Reshaping a nanobody against a DUF721 protein

The target is a DUF721 domain-containing protein from Candidatus Yanofskybacteria, possibly just one domain of it. Its site combines a helical surface, a loop and a strand. The binder is a nanobody, with three variable loops, CDR1 to CDR3, on a framework.

Target sequence: MFKSIGIITEKRKNFFKNRITKDNSVKDAMEEFLNIFFIKEKKLFKNKITVVISGNNLIISAPNKIVANEMAMRIGELTMIFKKKNLLFDRVIIK

Starting nanobody: QVQLQESGGGLVQAGGSLRLSCAASGSTNSIANMGWYRQAPGKEREFVAGISKPGGALYADSVKGRFTISRDNDTVYLQMNSLKPEDTAVYYCAAQVLRGGGVFEATQYWGQGTQVTVSS

The two are predicted to dock like this:
Amino acid sequence: MFKSIGIITEKRKNFFKNRITKDNSVKDAMEEFLNIFFIKEKKLFKNKITVVISGNNLIISAPNKIVANEMAMRIGELTMIFKKKNLLFDRVIIK
Amino acid sequence: QVQLQESGGGLVQAGGSLRLSCAASGSTNSIANMGWYRQAPGKEREFVAGISKPGGALYADSVKGRFTISRDNDTVYLQMNSLKPEDTAVYYCAAQVLRGGGVFEATQYWGQGTQVTVSS
Repeated sequence: MFKSIGIITEKRKNFFKNRITKDNSVKDAMEEFLNIFFIKEKKLFKNKITVVISGNNLIISAPNKIVANEMAMRIGELTMIFKKKNLLFDRVIIK
Repeated sequence: QVQLQESGGGLVQAGGSLRLSCAASGSTNSIANMGWYRQAPGKEREFVAGISKPGGALYADSVKGRFTISRDNDTVYLQMNSLKPEDTAVYYCAAQVLRGGGVFEATQYWGQGTQVTVSS
């Protein structure tokens, strides 16, 4: 019983640590992507592009539809950056 | 939707070669990229090689120089040379499909996997 409770607590700690590491890796990947394809606009967009991990999905909120479309047109390049960092998502949503 | 069928796995001695194939069927016009992942027992699935629709290729550092990804229409191939026991895994074909509309959605599709076993 106590051993089972300890195991549950350790799994919960590892889950949060893994989530924080994955969040940081996604933020790093987005920074790399913006540096490559949006270098002139990066400072303007820095706080206006949000990324949220929801289960096995990634949700990217762009500041407007023009930026969302530009990101979507480059989904292959963004995904290659994710692949380099061993980041894997079932769905990537850009809105 | 998209269905992916892998073939070409098997048992091979270290230093040997295998060629994996993955045929995509269904709504293949919307495929943005294809690639290969692998999963060894007790480990997380990891990226091996990918190829985008313009034709750019990307490799994991662990396979660069030994593996070559190529594409012919809706079939992707992975030529695996100089195989090592560390390459032993189930290899999964993967395709990312991009859909437009109100929002953009890129969805990852997977094949069933093919076993590659490299003995020393």

Every structure and binding verdict here comes from computation, with nothing measured. Numbering runs sequentially along each chain rather than by an antibody scheme. Mutated residues are always the binder's, and the residues they touch are the target's.

At the outset, CDR3 pairs backbones with the target's Asp90, Val92 and Ile94, while CDR2 meets Met80 and Lys84. Each trial modifies the reference, meaning the best design so far, and is compared with it.

Does Gln96Tyr/Phe104Val/Thr107Tyr strengthen binding? In CDR3, Gln96 hydrogen-bonds to Thr79, Phe104 covers Ala68, Asn69 and Ala72, and Thr107 grazes Asp90 and Arg91.

Result: No, predicted binding gets weaker. Both tyrosines find hydrogen bonds, but Val104 reaches only Ala72 of that helical patch. Lost coverage may contribute, though the three effects cannot be separated.

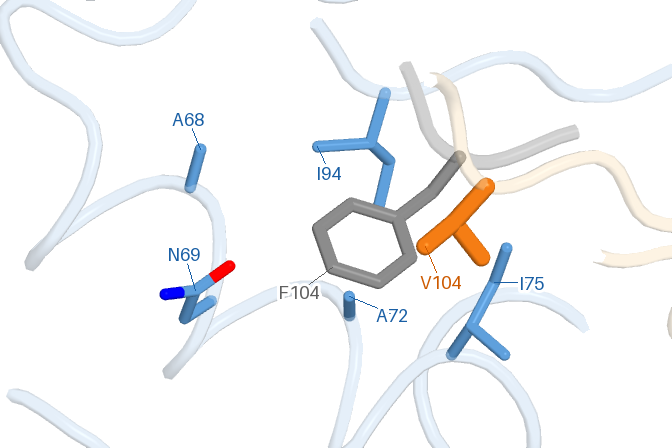
Phe104Val near the target's Ala68, Asn69 and Ala72, with the old side chain gray, the new one orange and target residues blue. Here and below, any dashes link polar atoms that lie close in one sampled model; the discussion ignores those that don't recur across predictions.

Is Leu58Ile/Val103Asp/Glu105Ser positive, negative or null for affinity? Leu58 in CDR2 rests on Met80 and Lys84. In CDR3, Val103 lies against Ile93 and Lys95, and Glu105 forms a salt bridge with Arg91.

Result: Negative, by prediction. Ile58 keeps its partners, but Asp103 leaves Ile93, and Ser105 touches Ile93 while giving up the salt bridge, a plausible cost.

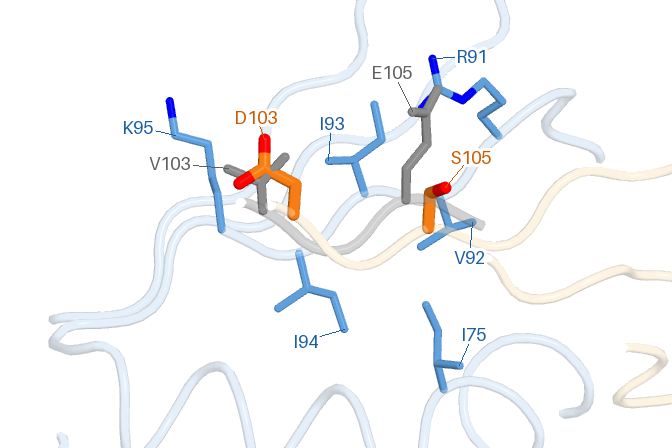
Val103Asp and Glu105Ser near the target's Arg91, Ile93 and Lys95.

What does Leu98Tyr/Val103Trp do to affinity? Leu98 in CDR3 touches Ala72 and Ile75, and Val103 touches Ile93 and Lys95.

Result: It reduces the computed affinity. Tyr98 loses Ala72 and Trp103 gains no partner, so the added bulk seems to buy little.

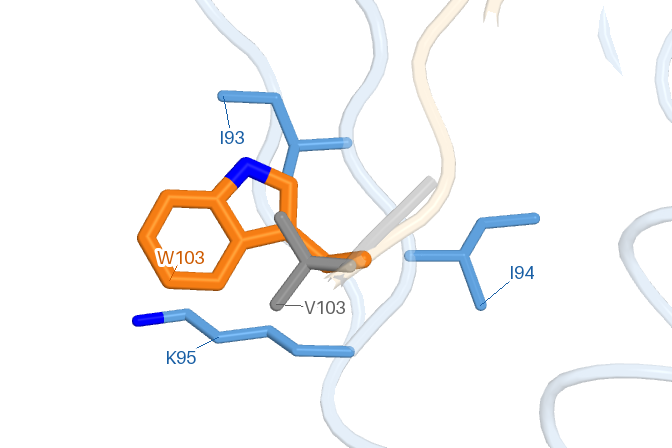
Val103Trp near the target's Ile93 and Lys95.

What's the verdict on Asn33Thr/Ser52Leu/Leu58Phe? Asn33 in CDR1 only brushes Gly76, Thr79 and Lys83. In CDR2, Ser52 has no lasting contact, and Leu58 meets Met80 and Lys84.

Result: Favourable: modelled binding improves, and this becomes the reference. Thr33 touches Gly76 and Met80 and hydrogen-bonds to Lys83, Leu52 covers Gly76, Glu77 and Met80, and Phe58 keeps the old partners. Together they probably bury more of the helix around the nonpolar Met80.

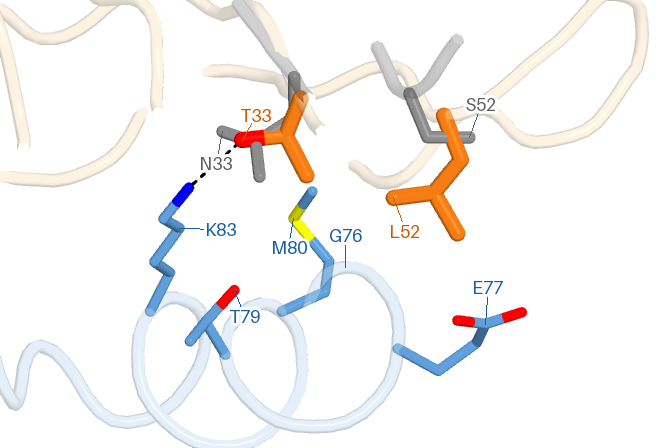
Asn33Thr and Ser52Leu near the target's Gly76, Glu77, Met80 and Lys83.

Does Gly50Arg/Glu105Phe tighten binding? Gly50 in CDR2 skims Met80, and Glu105 pairs with Arg91.

Result: No, predicted binding is far weaker, and no reliable pose emerges. Crowding at position 50 and removal of the salt bridge are both possible causes.

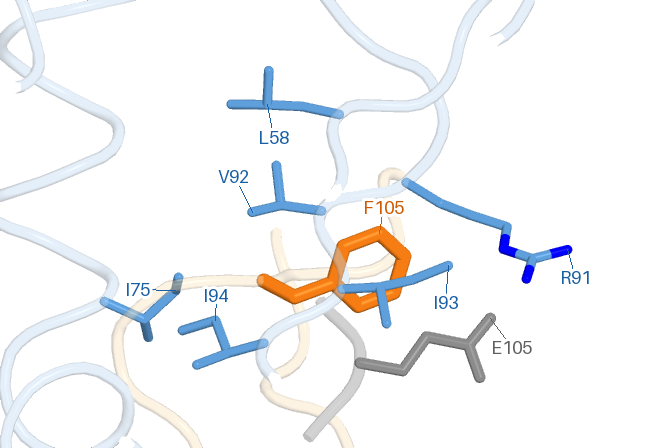
Glu105Phe, laid onto the reference pose, near the target's Arg91 and Ile93.

How would you rate Leu52Arg/Val103Ile? Leu52 covers Gly76, Glu77 and Met80, while Val103 spans Ile93 and Lys95.

Result: Strongly negative in the model. Arg52 gains a salt bridge to Glu77 but leaves Met80, Ile103 leaves Ile93, and Thr33 loses its contacts. An exposed charge pair may be poor compensation for nonpolar packing.

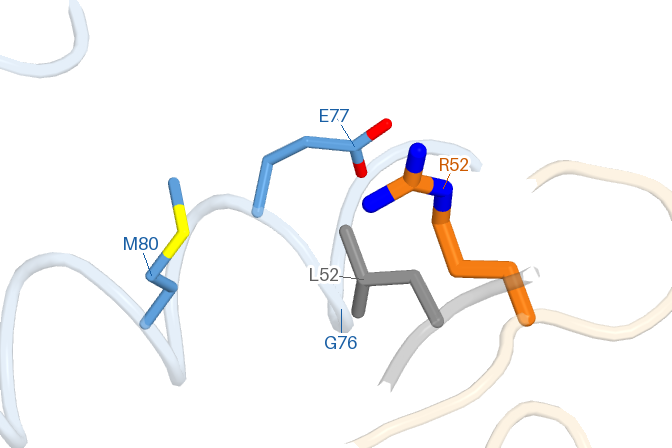
Leu52Arg near the target's Gly76, Glu77 and Met80.

How does affinity respond to Phe104Ile/Gln108Arg? Phe104 covers Ala68, Asn69 and Ala72, and Gln108 in CDR3 pairs backbones with Asp90.

Result: Predicted affinity falls sharply. Both positions keep their contacts and even add some, Ile104 with Ile94 and Arg108 with Leu88. Thr33 comes off the helix, but the local contacts do not explain the drop.

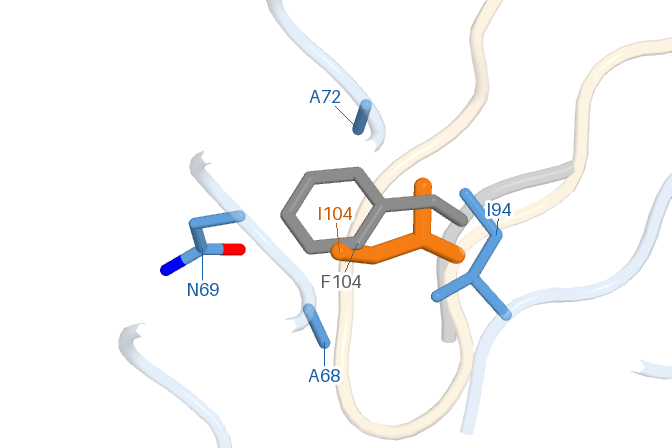
Phe104Ile near the target's Ala68, Asn69, Ala72 and Ile94.

What's your verdict on Thr33Asn/Leu98Pro/Phe104Pro? Thr33 meets Gly76, Met80 and Lys83, Leu98 meets Ala72 and Ile75, and Phe104 lies on the helix while bonding to Ile94's backbone.

Result: Very unfavourable, with much weaker computed binding. Asn33 makes several hydrogen bonds, but Pro98 loses Ala72, Pro104 leaves the helix and Val103 disengages. Two prolines may distort CDR3.

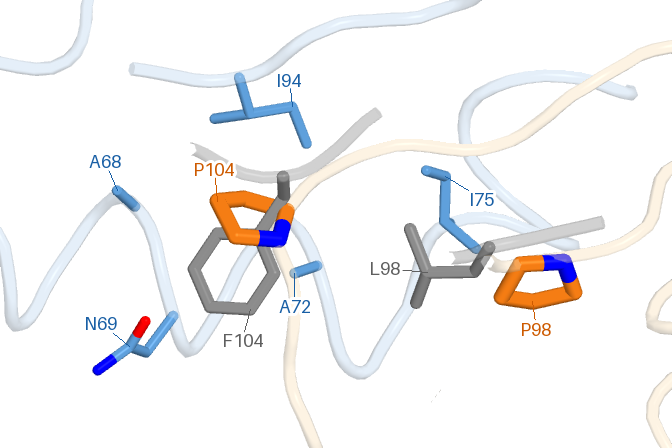
Phe104Pro and Leu98Pro near the target's Ala72, Ile75 and Ile94.

Does Val103Asp/Phe104Leu strengthen binding? Val103 sits on Ile93 and Lys95, and Phe104 on Ala68, Asn69 and Ala72.

Result: No, binding is expected to weaken. Leu104 keeps the same partners, while Asp103 retains only Ile93. A charge beside isoleucine, or the missing flat ring, could be responsible.

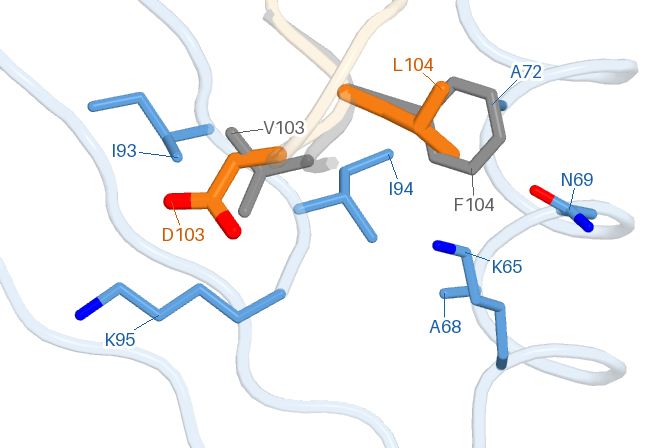
Phe104Leu and Val103Asp near the target's Ala68, Ala72, Ile93 and Lys95.

Is Phe58Val/Ala106Asn/Thr107Ser positive, negative or null? Phe58 contacts Met80 and Lys84. In CDR3, Ala106 touches Ile75 and pairs backbones with Val92, and Thr107 now leans on Arg91.

Result: Strongly negative, as computed. Val58 and Asn106 keep those partners, but Ser107 hardly reaches Arg91. Pressing a polar amide against the nonpolar Ile75 may also be costly.

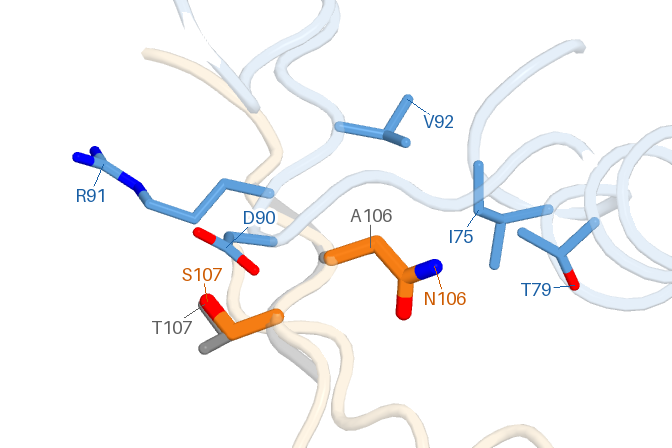
Ala106Asn and Thr107Ser near the target's Ile75, Arg91 and Val92.

A basic question: what does Phe104Gln alone do? The ring covers Ala68, Asn69 and Ala72.

Result: It lowers predicted affinity. Gln104 keeps the backbone bond to Ile94 but, on the helix, only Ala72, and the binder's Leu98 and Val103 lose contacts too. This single mutation suggests that the ring both covers the patch and steadies the loop.

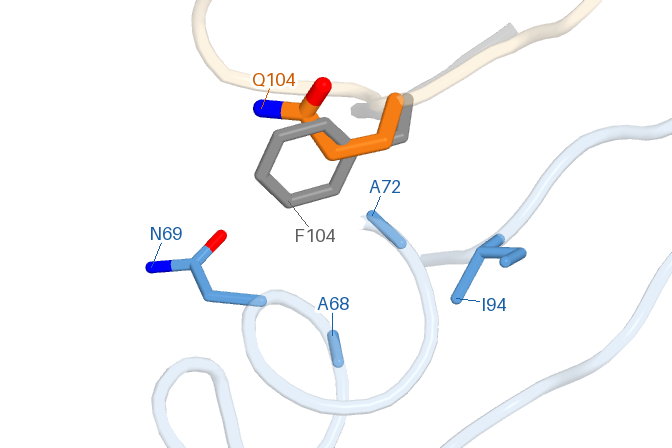
Phe104Gln near the target's Ala68, Asn69, Ala72 and Ile94.

What's the verdict on Gly50Leu/Gln96Ser/Thr107Trp? Gly50 lies just by Met80, Gln96 hydrogen-bonds to Thr79, and Thr107 touches Arg91.

Result: Very unfavourable for modelled binding, with no trustworthy pose. The two larger residues may not fit, and serine may fall short of Thr79.

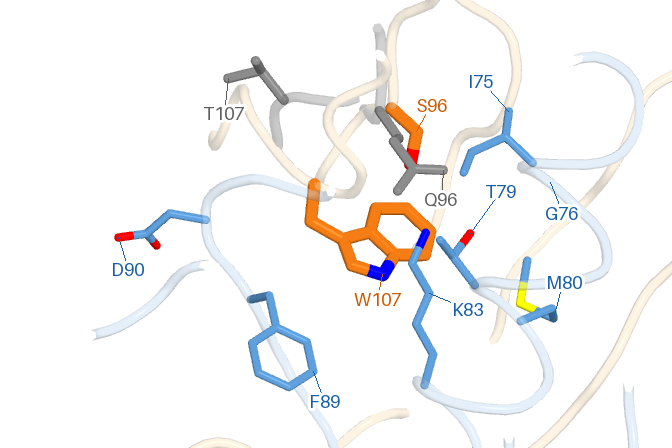
Gln96Ser and Thr107Trp, laid onto the reference pose, near the target's Thr79, Lys83 and Asp90.

Does Gly50Lys/Ala106Thr improve binding? Gly50 grazes Met80, and Ala106 faces Ile75.

Result: No, predicted binding is much weaker, again without a dependable pose. Arginine, leucine and lysine at position 50 have all accompanied this outcome. That suggests limited room, although none was tried alone.

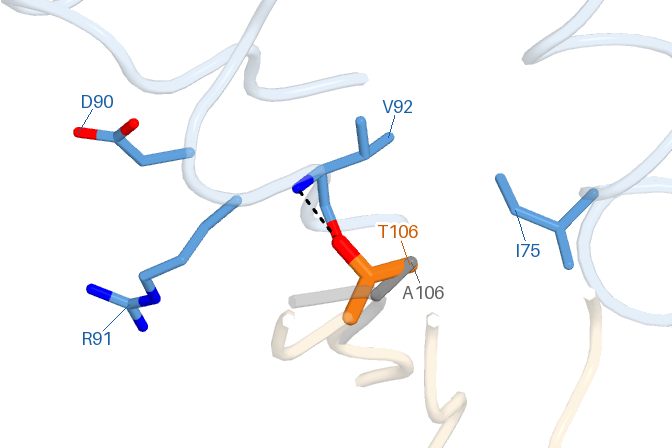
Ala106Thr near the target's Ile75 and Val92.

How would you rate Gln96Asp? Gln96 rests against Thr79 and hydrogen-bonds to it.

Result: Negative, by prediction. Asp96 keeps a hydrogen bond and adds a salt bridge to Lys83, but no longer packs against Thr79, and the binder's Leu98 loses Ala72. Stripping water from the short, charged side chain may cost more than the bridge returns.

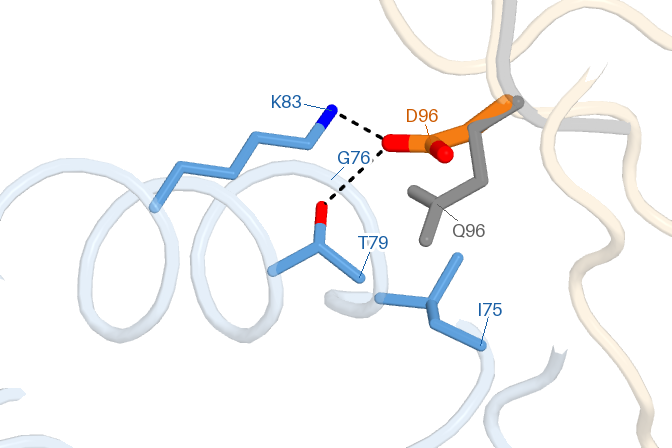
Gln96Asp near the target's Thr79 and Lys83.

What does Ala106Leu do to affinity? Ala106 offers Ile75 a methyl group and pairs backbones with Val92.

Result: It raises computed affinity, giving a new reference. Leu106 keeps both contacts and reaches Thr79, probably filling space between strand and helix with nonpolar atoms. The binder's Gln96 also gains a hydrogen bond to Lys83, while Thr107 eases off Arg91.

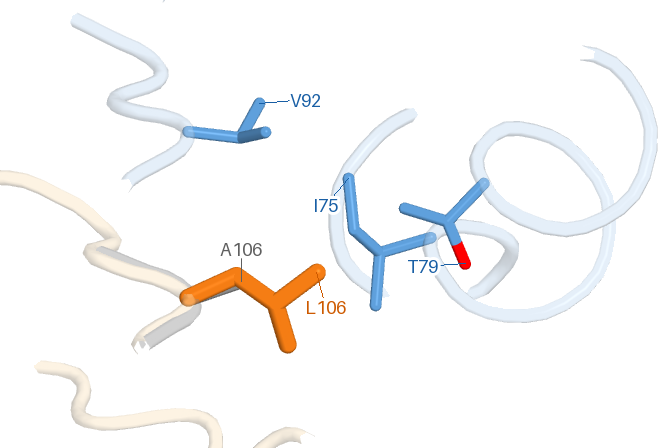
Ala106Leu near the target's Ile75, Thr79 and Val92.

What's the verdict on Phe58Leu? In this reference, Phe58 contacts only Met80.

Result: Neutral. Predicted binding is about unchanged, so the reference stays. Leu58 touches Met80, Lys83 and Lys84, and either hydrophobic side chain seems to serve.

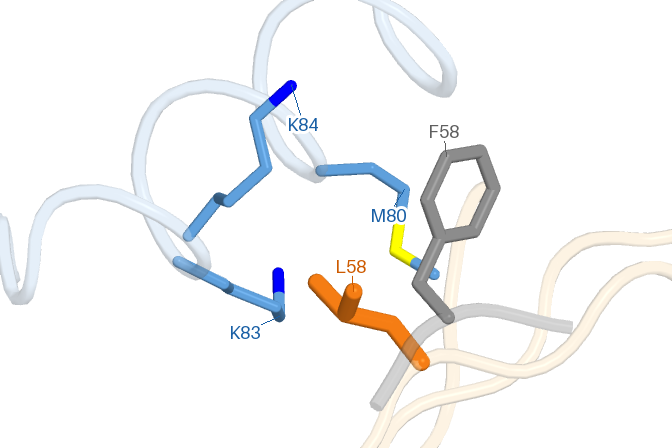
Phe58Leu near the target's Met80, Lys83 and Lys84.

Does Ala32Val/Phe58Leu strengthen binding? Ala32 in CDR1 scarcely reaches Ile75, and Phe58 rests on Met80.

Result: Yes, modelled binding strengthens, and both mutations carry forward. Val32 sits against Ile75, and Leu58 again meets Met80, Lys83 and Lys84. Because Phe58Leu alone is neutral, valine's added nonpolar contact probably supplies the gain.

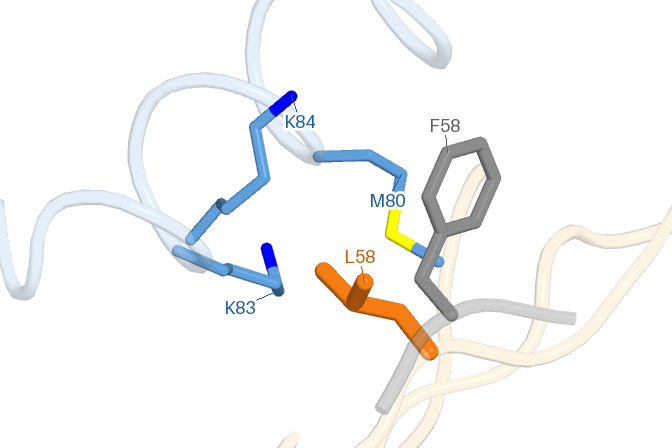
Phe58Leu near the target's Met80, Lys83 and Lys84.

Is Gly50Ser/Thr107Val positive, negative or null? Gly50 only skims Met80, and Thr107 now just brushes Asp90 and Arg91.

Result: Null, most likely, with similar predicted binding and no change of reference. Ser50 touches Met80 and Lys83, and Val107 touches Arg91. A small side chain apparently fits at position 50, but the added contacts bring no net gain.

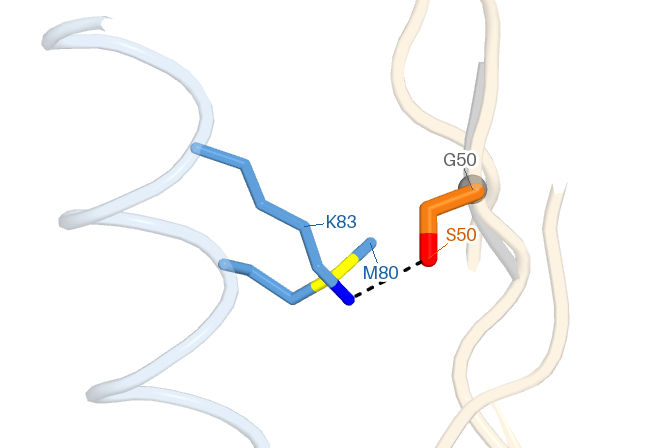
Gly50Ser near the target's Met80 and Lys83.

The best design overall carries Ala32Val/Asn33Thr/Ser52Leu/Ala106Leu, with position 58 back at leucine. Its interface is confidently modelled, and its predicted binding is far better than the starting nanobody's.

Final nanobody: QVQLQESGGGLVQAGGSLRLSCAASGSTNSIVTMGWYRQAPGKEREFVAGILKPGGALYADSVKGRFTISRDNDTVYLQMNSLKPEDTAVYYCAAQVLRGGGVFELTQYWGQGTQVTVSS

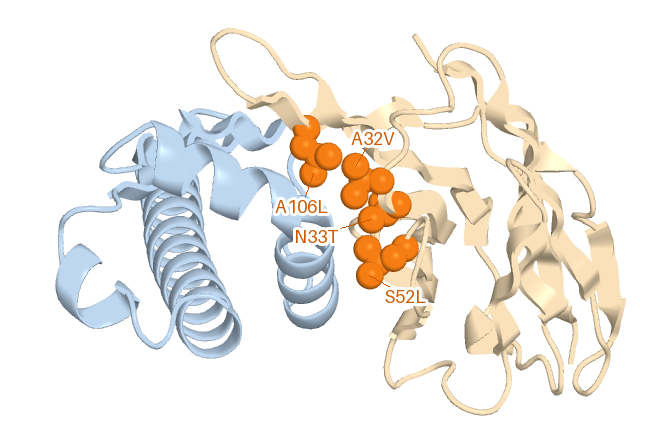
The final complex, with the target pale blue, the binder pale orange and side chains that differ from the start as orange spheres.

So what does this target want? The predictions favour a CDR3 whose positions 104, 106 and 108 pair backbones with the target's Ile94, Val92 and Asp90. They favour phenylalanine at 104 over Ala68, Asn69 and Ala72, and neutral glutamine at 96 against Thr79 and Lys83. The target's Ile75 suits aliphatic cover from the binder's Val32, Leu98 and Leu106, and its Met80 suits leucine at 52 and leucine or phenylalanine at 58. The binder's Thr33, Val103 and Glu105 remain, on less direct evidence, while its framework residues Tyr37 and Trp110 meet Leu88, and Phe47 meets Lys83.

The predictions argue against replacing Phe104 or trading packing for a new salt bridge. Judging from combined mutations only, they also disfavour large side chains at 50, polar ones at 106 and prolines at 98 and 104.